# A nanobody against the helical face of a PIN-family toxin

The nanobody covered a largely helical patch on a putative PIN-family toxin from a toxin-antitoxin system of Betaproteobacteria. Two helices and their adjoining loops presented a nonpolar centre of leucine, alanine and cysteine, bordered by charged side chains, a histidine and a tryptophan. All structures and binding effects here were computed rather than measured, and may be mistaken.

Target sequence: MTSLKRVIDTNILISAALSSQGAPAKLVQSALAQHRLVFSQATFDELRTRIYRPQFDRYISLEDRERLLRDFSACAIWVESGEPGQYCRDRDDDHFIEAALKAPAHCLVSGDKDLLEAPEVLGLRIVSVHQALDLLAND

Starting nanobody: EVQLVESGGGLVQPGRSLTLSCAASGSTHSGGAMGWYRQAPGKQRELVAAIINKLISYADSVKGRFTISRDNAKNSIYLQMNSLRPEDTALYYCARPNYGEADKFYWGQGTQVTVSS

Here is the predicted structure of the unmutated complex.
Amino acid sequence: MTSLKRVIDTNILISAALSSQGAPAKLVQSALAQHRLVFSQATFDELRTRIYRPQFDRYISLEDRERLLRDFSACAIWVESGEPGQYCRDRDDDHFIEAALKAPAHCLVSGDKDLLEAPEVLGLRIVSVHQALDLLAND
Amino acid sequence: EVQLVESGGGLVQPGRSLTLSCAASGSTHSGGAMGWYRQAPGKQRELVAAIINKLISYADSVKGRFTISRDNAKNSIYLQMNSLRPEDTALYYCARPNYGEADKFYWGQGTQVTVSS
Repeated sequence: MTSLKRVIDTNILISAALSSQGAPAKLVQSALAQHRLVFSQATFDELRTRIYRPQFDRYISLEDRERLLRDFSACAIWVESGEPGQYCRDRDDDHFIEAALKAPAHCLVSGDKDLLEAPEVLGLRIVSVHQALDLLAND
Repeated sequence: EVQLVESGGGLVQPGRSLTLSCAASGSTHSGGAMGWYRQAPGKQRELVAAIINKLISYADSVKGRFTISRDNAKNSIYLQMNSLRPEDTALYYCARPNYGEADKFYWGQGTQVTVSS
């Protein structure tokens, strides 16, 4: 294994912010504390855009969103954004795959069934939250 | 600009307890990420415990024995170390990220913990 680095899907990052007790929170905290979470500017911008959507106003204050973005960006590993190749049908997901390949990451953690069931992309492992936690336990 | 001051280390017998403290000054980010790391002689620095965005993580080797806590009003974190073992002997560092520079952290000078018969 070249590293234990991880790219984590935006919805999982937000789920961790919404609840500190669940599997997403456990995974995200472990990745951040061990300096293993990967962002590119493109994947971070998706998180920023999505967490400021009005549907989260009653769950996460503006201050908490700013603190989350500050902490995540400060503790993560950064890779350069580039023009992504066409890796999957949902072009929004191409940026996550690009970041994972550039790090290189051990895995891309996603809750998207289409990604989890897709053919392997250049040896990249795409795993669910629970699969990612199982990998940490067998570390 | 940011200063991290650790305290509470010392020499103790196996099975005893210690509490470490770390106060951060010069920071504009009250409640920001902070953590404890340690380095034993001849080994690489390793995570012990961290609080990042209200979430807590522990190294496997200390789970159930060590507890991290935080006092946001004092901009301080603590590490309660119970059931100390000789392999816990290390220089313990407090750290927080440099929010102005990615991949950069502020580190304290460290406080020595020695667990010996």

Numbering runs sequentially along each chain, not by an antibody scheme. From CDR2, the binder set I52 against target L32, A33 and C75, while CDR3 lay over target H35, R70, D71 and A74. Binder framework residues Y37 and L47 met the helix end around target A33.

## CDR2 and the nonpolar centre

The first design, I52L+L55V, underperformed the start by a wide margin in silico. Binder I52 had occupied the nonpolar centre, with L55 against target A25 and Q29. Both replacements kept the hydrophobic character but changed the branching. The variant could not be placed reliably, so neither could be singled out.

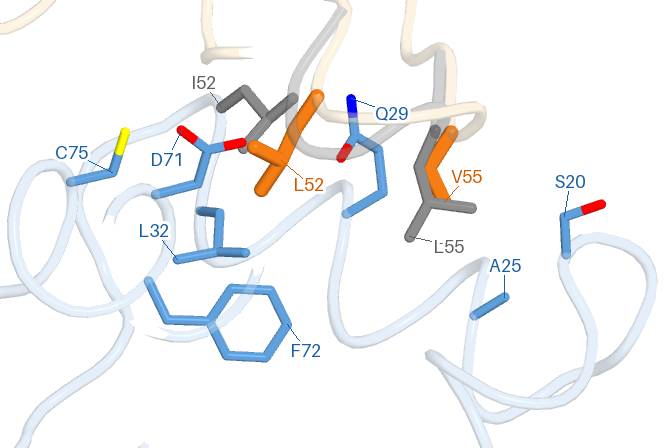
I52L+L55V laid onto the earlier pose, with old side chains gray, new ones orange, and target residues including Q29, L32 and C75 blue. These views use one predicted model apiece and draw its polar contacts as dashes; the text counts only contacts that most of the models share.

## CDR3 at the helix end

With D103G, predicted affinity increased greatly. The aspartate had hydrogen-bonded to target H35; glycine instead made a main-chain hydrogen bond with the backbone of target A74, and binder F105 gained contact with target C75. Removing the side chain probably let the loop settle closer to the surface. This became the working design.

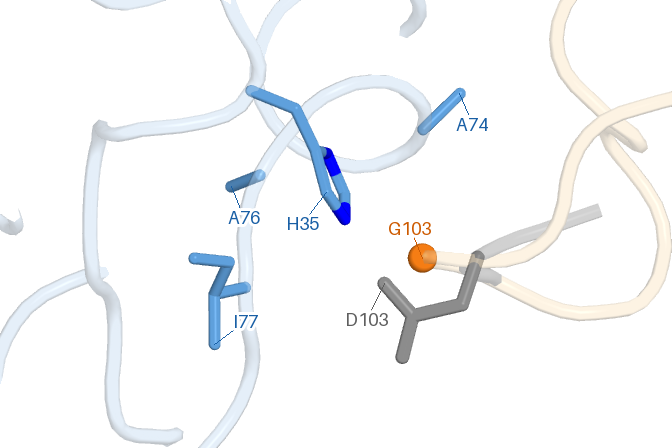
D103G beside target H35, A74, A76 and I77.

## In and around the centre

Replacing the binder's own alanine, A33L, made the modelled interface deteriorate sharply. The alanine had only grazed target D71 and C75. Leucine reached target L32 and C75, but binder I52 lost its hold on both and on target A33. Despite new hydrogen bonds elsewhere, the larger residue seemed to compete with I52 for the same space.

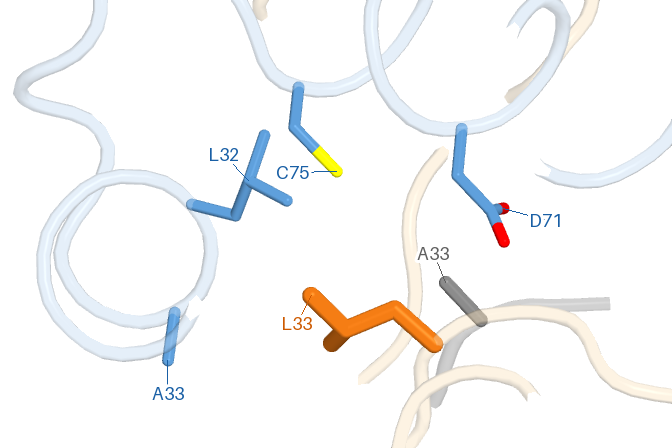
Binder A33L with target L32, A33, D71 and C75.

A50G decreased predicted affinity steeply. The alanine's methyl group had lain at the fringe of target Q29 and A33, and glycine kept no consistent contact. So light a contact hardly explained the loss, although glycine may have loosened the strand leading into CDR2.

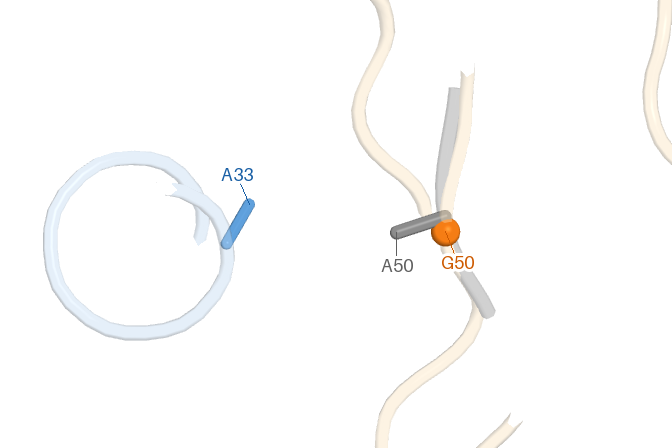
A50G opposite target A33.

I52L alone underperformed the working design badly in silico. Isoleucine had touched target L32, A33, D71 and C75, spanning both helices, whereas leucine met only D71 and F72. Binder N53 also lost its backbone hydrogen bond to target D71, though binder A33 gained one. As the two side chains are isomers, shape was the likely difference.

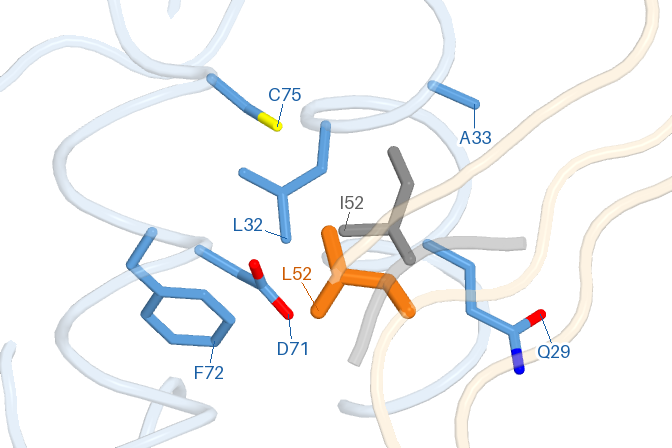
I52L among target L32, A33, D71, F72 and C75.

With I52Q, the modelled interface deteriorated severely. No dependable binding geometry emerged, but a polar amide would plausibly be a poor substitute for isoleucine against target L32, A33 and C75.

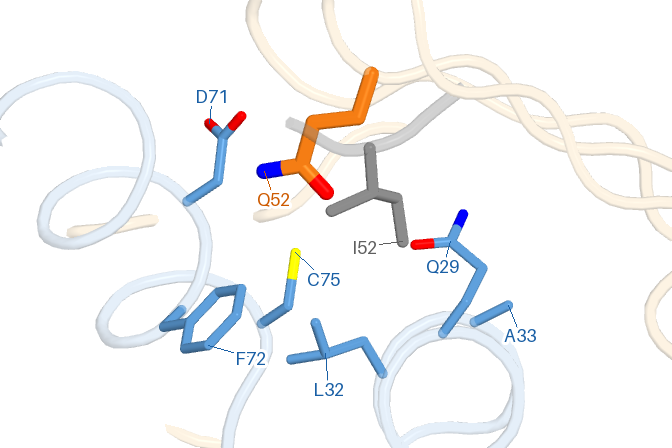
I52Q superimposed on the earlier pose, near target L32, A33, D71 and C75.

## The flanks of the patch

S57V+A102Y increased predicted affinity, and both replacements were carried forward. Binder S57 had rested on target Q29, which valine only skimmed. At binder position 102, alanine had touched target W78, and tyrosine extended that contact to S73. The broader coverage was an attractive explanation, but the two replacements were not tested apart.

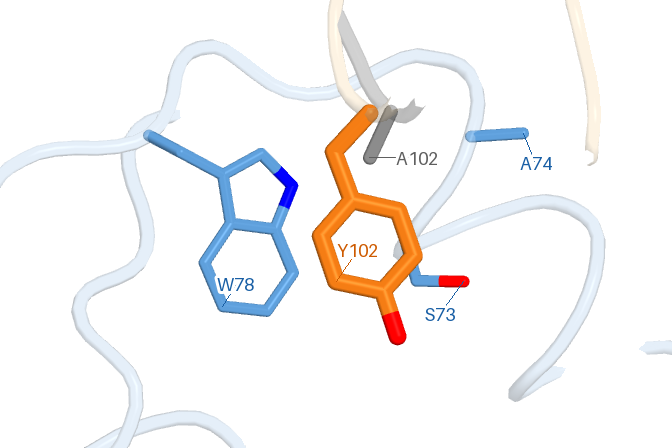
A102Y with target S73, A74 and W78.

N53V brought a large decrease in predicted affinity. Asparagine had lain against target L68; valine added R67, D71 and F72 and kept the backbone hydrogen bond to D71. However, binder I52 and F105 both lost target C75, and binder K54 came away from target R67. The local gain apparently came at the expense of the central fit.

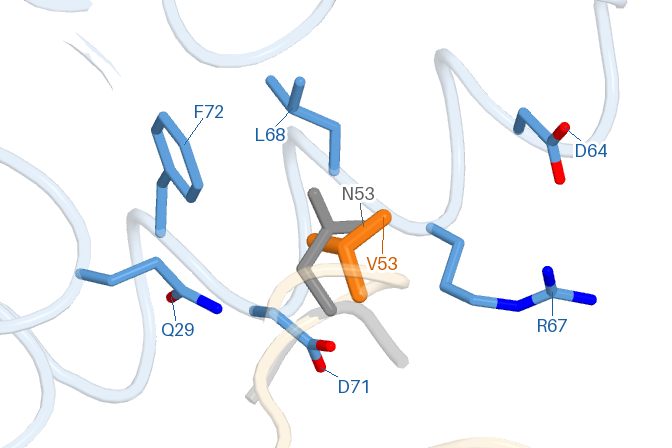
N53V amid target R67, L68, D71 and F72.

The Y102I design underperformed heavily in silico. Tyrosine had covered target S73 and W78, and the variant had no trustworthy placement. Isoleucine is shorter and branches next to the backbone, which may have limited its reach or strained the loop.

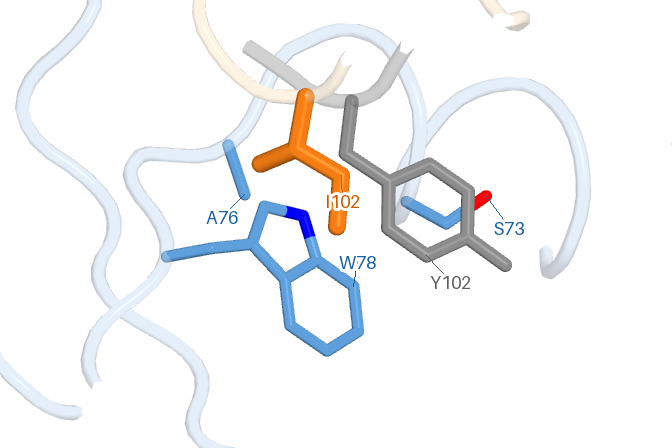
Y102I overlaid on the earlier pose, beside target S73, A76 and W78.

## The CDR2 tip and the other loops

For K54I+F105Y, the modelled interface deteriorated greatly. Binder K54 had leaned on target R67 despite their shared positive charge, and F105 had sat against target H35 and C75. The pair removed that charge and added a hydroxyl near the nonpolar centre. Without a reliable model of the complex, the cause remained open.

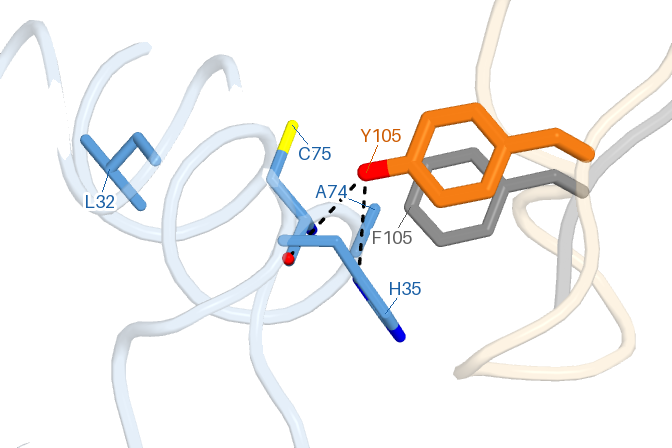
F105Y with target L32, H35, A74 and C75.

I52Y+N53Y decreased predicted affinity, plainly but less drastically. Binder Y52 retained target L32 and C75 but gave up Q29, A33 and D71. Y53 reached beyond target L68 to D64, R67 and A17, hydrogen-bonding to the A17 backbone. Meanwhile binder Y37 lost its hydrogen bond to target A33, L47 left target Q34, and F105 left target C75. The two rings seemed to gain surface for CDR2 while unseating the framework.

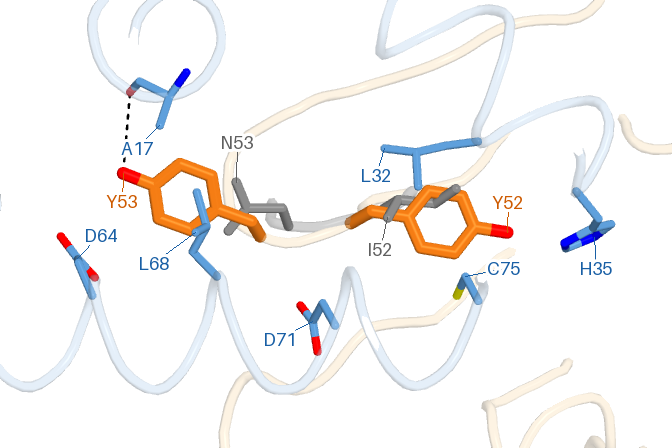
I52Y+N53Y with target residues including A17, L32, D64, L68 and C75.

L55H+F105K strongly underperformed the working design in silico. Binder L55 had contacted target S20 and Q29, and F105 target H35 and C75. Both hydrophobic residues became more polar, which could have cost packing, but the variant's position was too uncertain to tell.

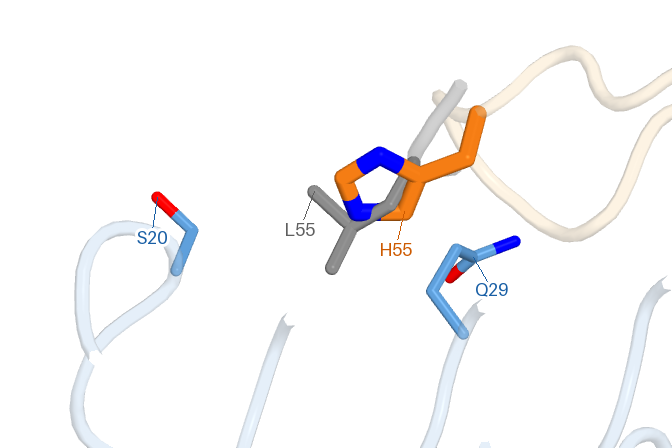
L55H near target S20 and Q29.

Predicted affinity decreased sharply with K54R+Y102G. Arginine formed a salt bridge to target D64 while staying close to target R67. Glycine kept only a glancing contact where tyrosine had covered target S73 and W78, and binder I52 lost target D71. The salt bridge evidently did not compensate, though either replacement could have contributed to the loss.

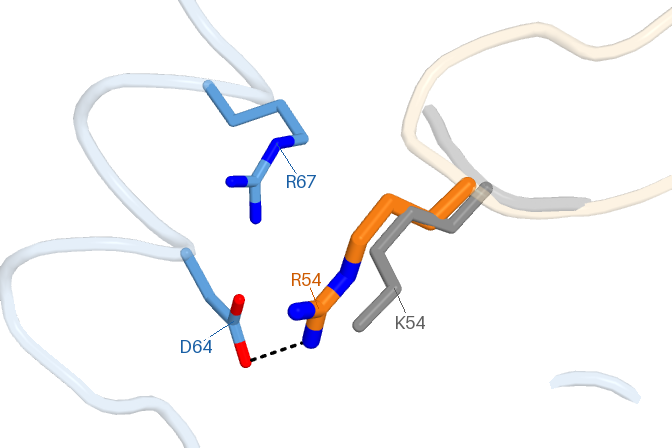
K54R, from K54R+Y102G, with target D64 and R67.

G32N+K54R also made the modelled interface deteriorate greatly. Binder residue 32 merely brushed target D71 before and after. Arginine again paired with target D64 near the like charge of R67, and binder S30 gained a hydrogen bond to target R70, but I52 again lost target D71. That repetition cast suspicion on K54R without isolating it.

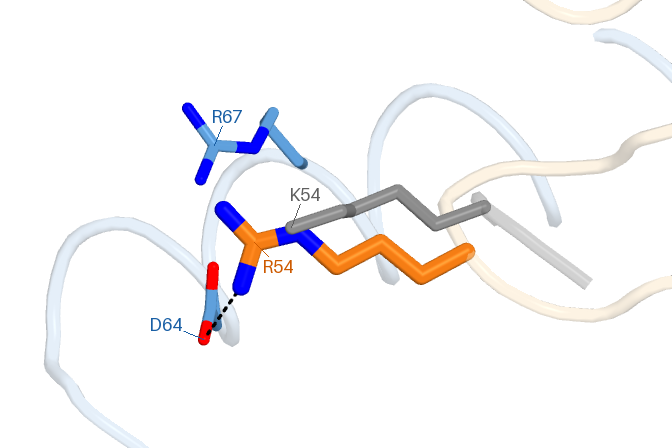
K54R, from G32N+K54R, beside target D64 and R67.

In silico, K54Q+F105L underperformed by a large margin. Glutamine removed the positive charge beside target R67, and leucine replaced the ring that had met target H35 and C75. No convincing arrangement was obtained, so any benefit from relieving repulsion could not be separated from the cost of losing the ring.

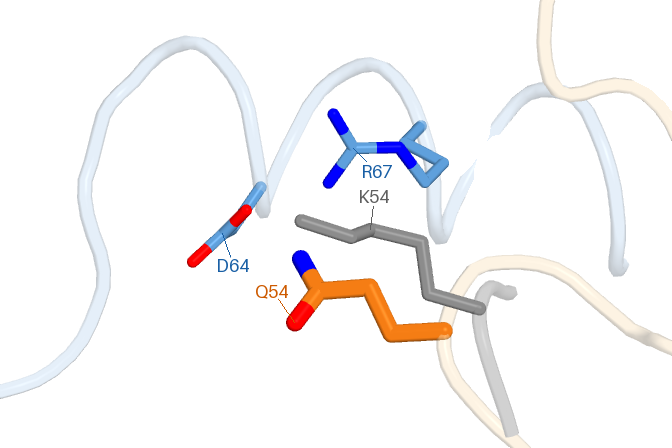
K54Q mapped onto the earlier pose, with target D64 and R67.

## CDR3 along the helix and adjoining loop

G103Y greatly decreased predicted affinity. In the working design, glycine lay lightly against target S73, A74, A76 and W78. The variant could not be positioned with confidence, but the result agreed with the earlier advantage of glycine over aspartate: this part of the loop probably had little room for a side chain.

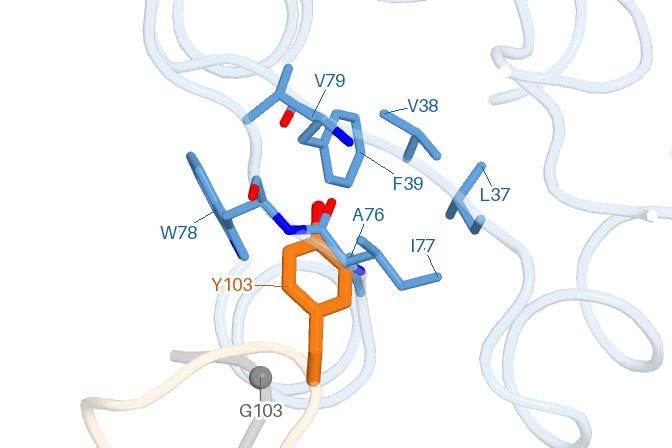
G103Y laid onto the earlier pose, with target residues including L37, F39, A76 and W78.

With Y102M the modelled interface improved, and methionine entered the working design. It touched target S73 and W78 just as tyrosine had, so the contacts alone did not explain the gain. A long, flexible thioether may have fitted the tryptophan ring more comfortably, offering reach that alanine lacked without the branching of isoleucine.

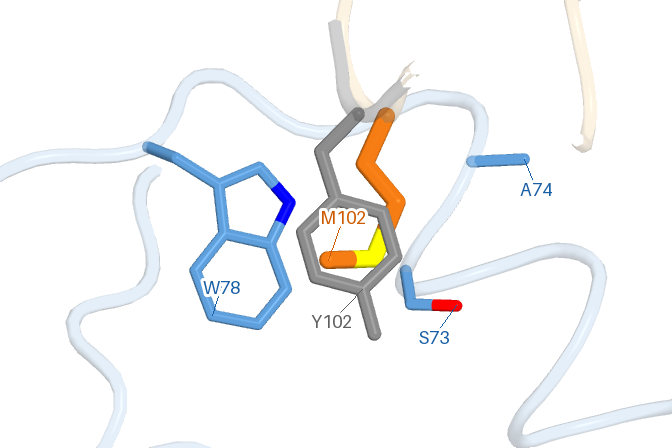
Y102M against target S73, A74 and W78.

Y99K+F105H underperformed severely in silico. Binder Y99 had lain across target R70 and A74 and hydrogen-bonded to D71, while F105 had covered target H35 and C75. Lysine might have been repelled by target R70, and histidine offered less nonpolar surface, but there was no reliable structure to distinguish these possibilities.

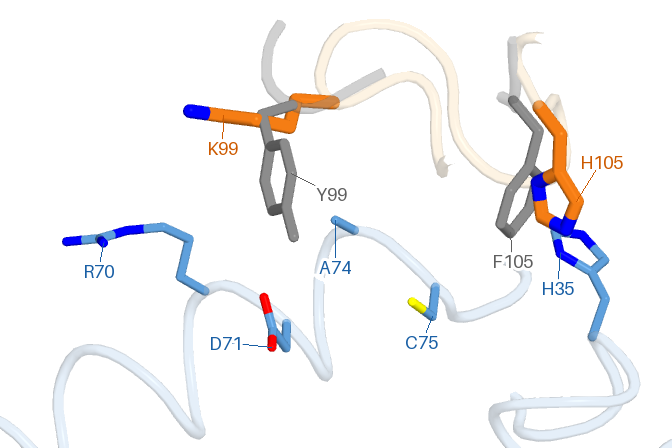
Y99K+F105H superimposed on the earlier pose, with target H35, R70, D71, A74 and C75.

## The whole interface

The best design was S57V+A102M+D103G relative to the start, which it far outperformed in silico. Its interface was predicted with confidence.

Final nanobody: EVQLVESGGGLVQPGRSLTLSCAASGSTHSGGAMGWYRQAPGKQRELVAAIINKLIVYADSVKGRFTISRDNAKNSIYLQMNSLRPEDTALYYCARPNYGEMGKFYWGQGTQVTVSS

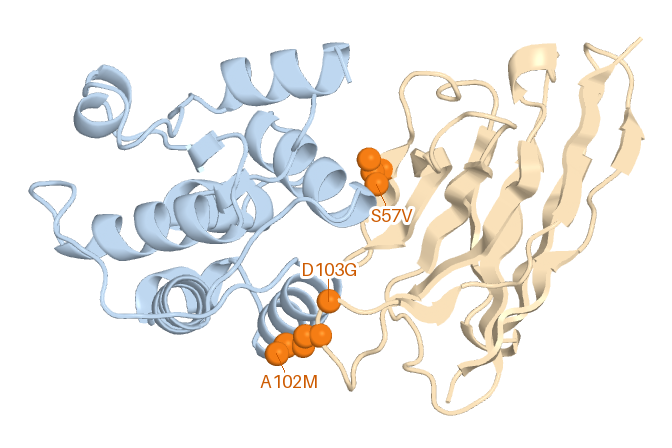
The final complex, with the target pale blue, the binder pale orange and the side chains changed by S57V+A102M+D103G as orange spheres.

The predictions favored a closely fitted centre, with binder I52 spanning target L32, A33, D71 and C75, and alanines retained at binder positions 33 and 50. Around it, binder N53 hydrogen-bonded to target R67 and D71, L55 and V57 met target Q29, and framework Y37 and L47 held the helix end at target A33. Designs retaining binder K54 also ranked higher, although it was only ever replaced alongside another residue.

In CDR3, the predictions favored glycine at 103, with its backbone against target A74, and a long side chain at 102, preferably methionine, against target S73 and W78. The binder's aromatic Y99 and F105 were best kept, again on evidence from paired replacements. The changes to avoid were reshaping I52 or making it polar, crowding it from binder position 33, placing isoleucine at 102 or bulk at 103, and gaining peripheral contacts at the expense of the central packing.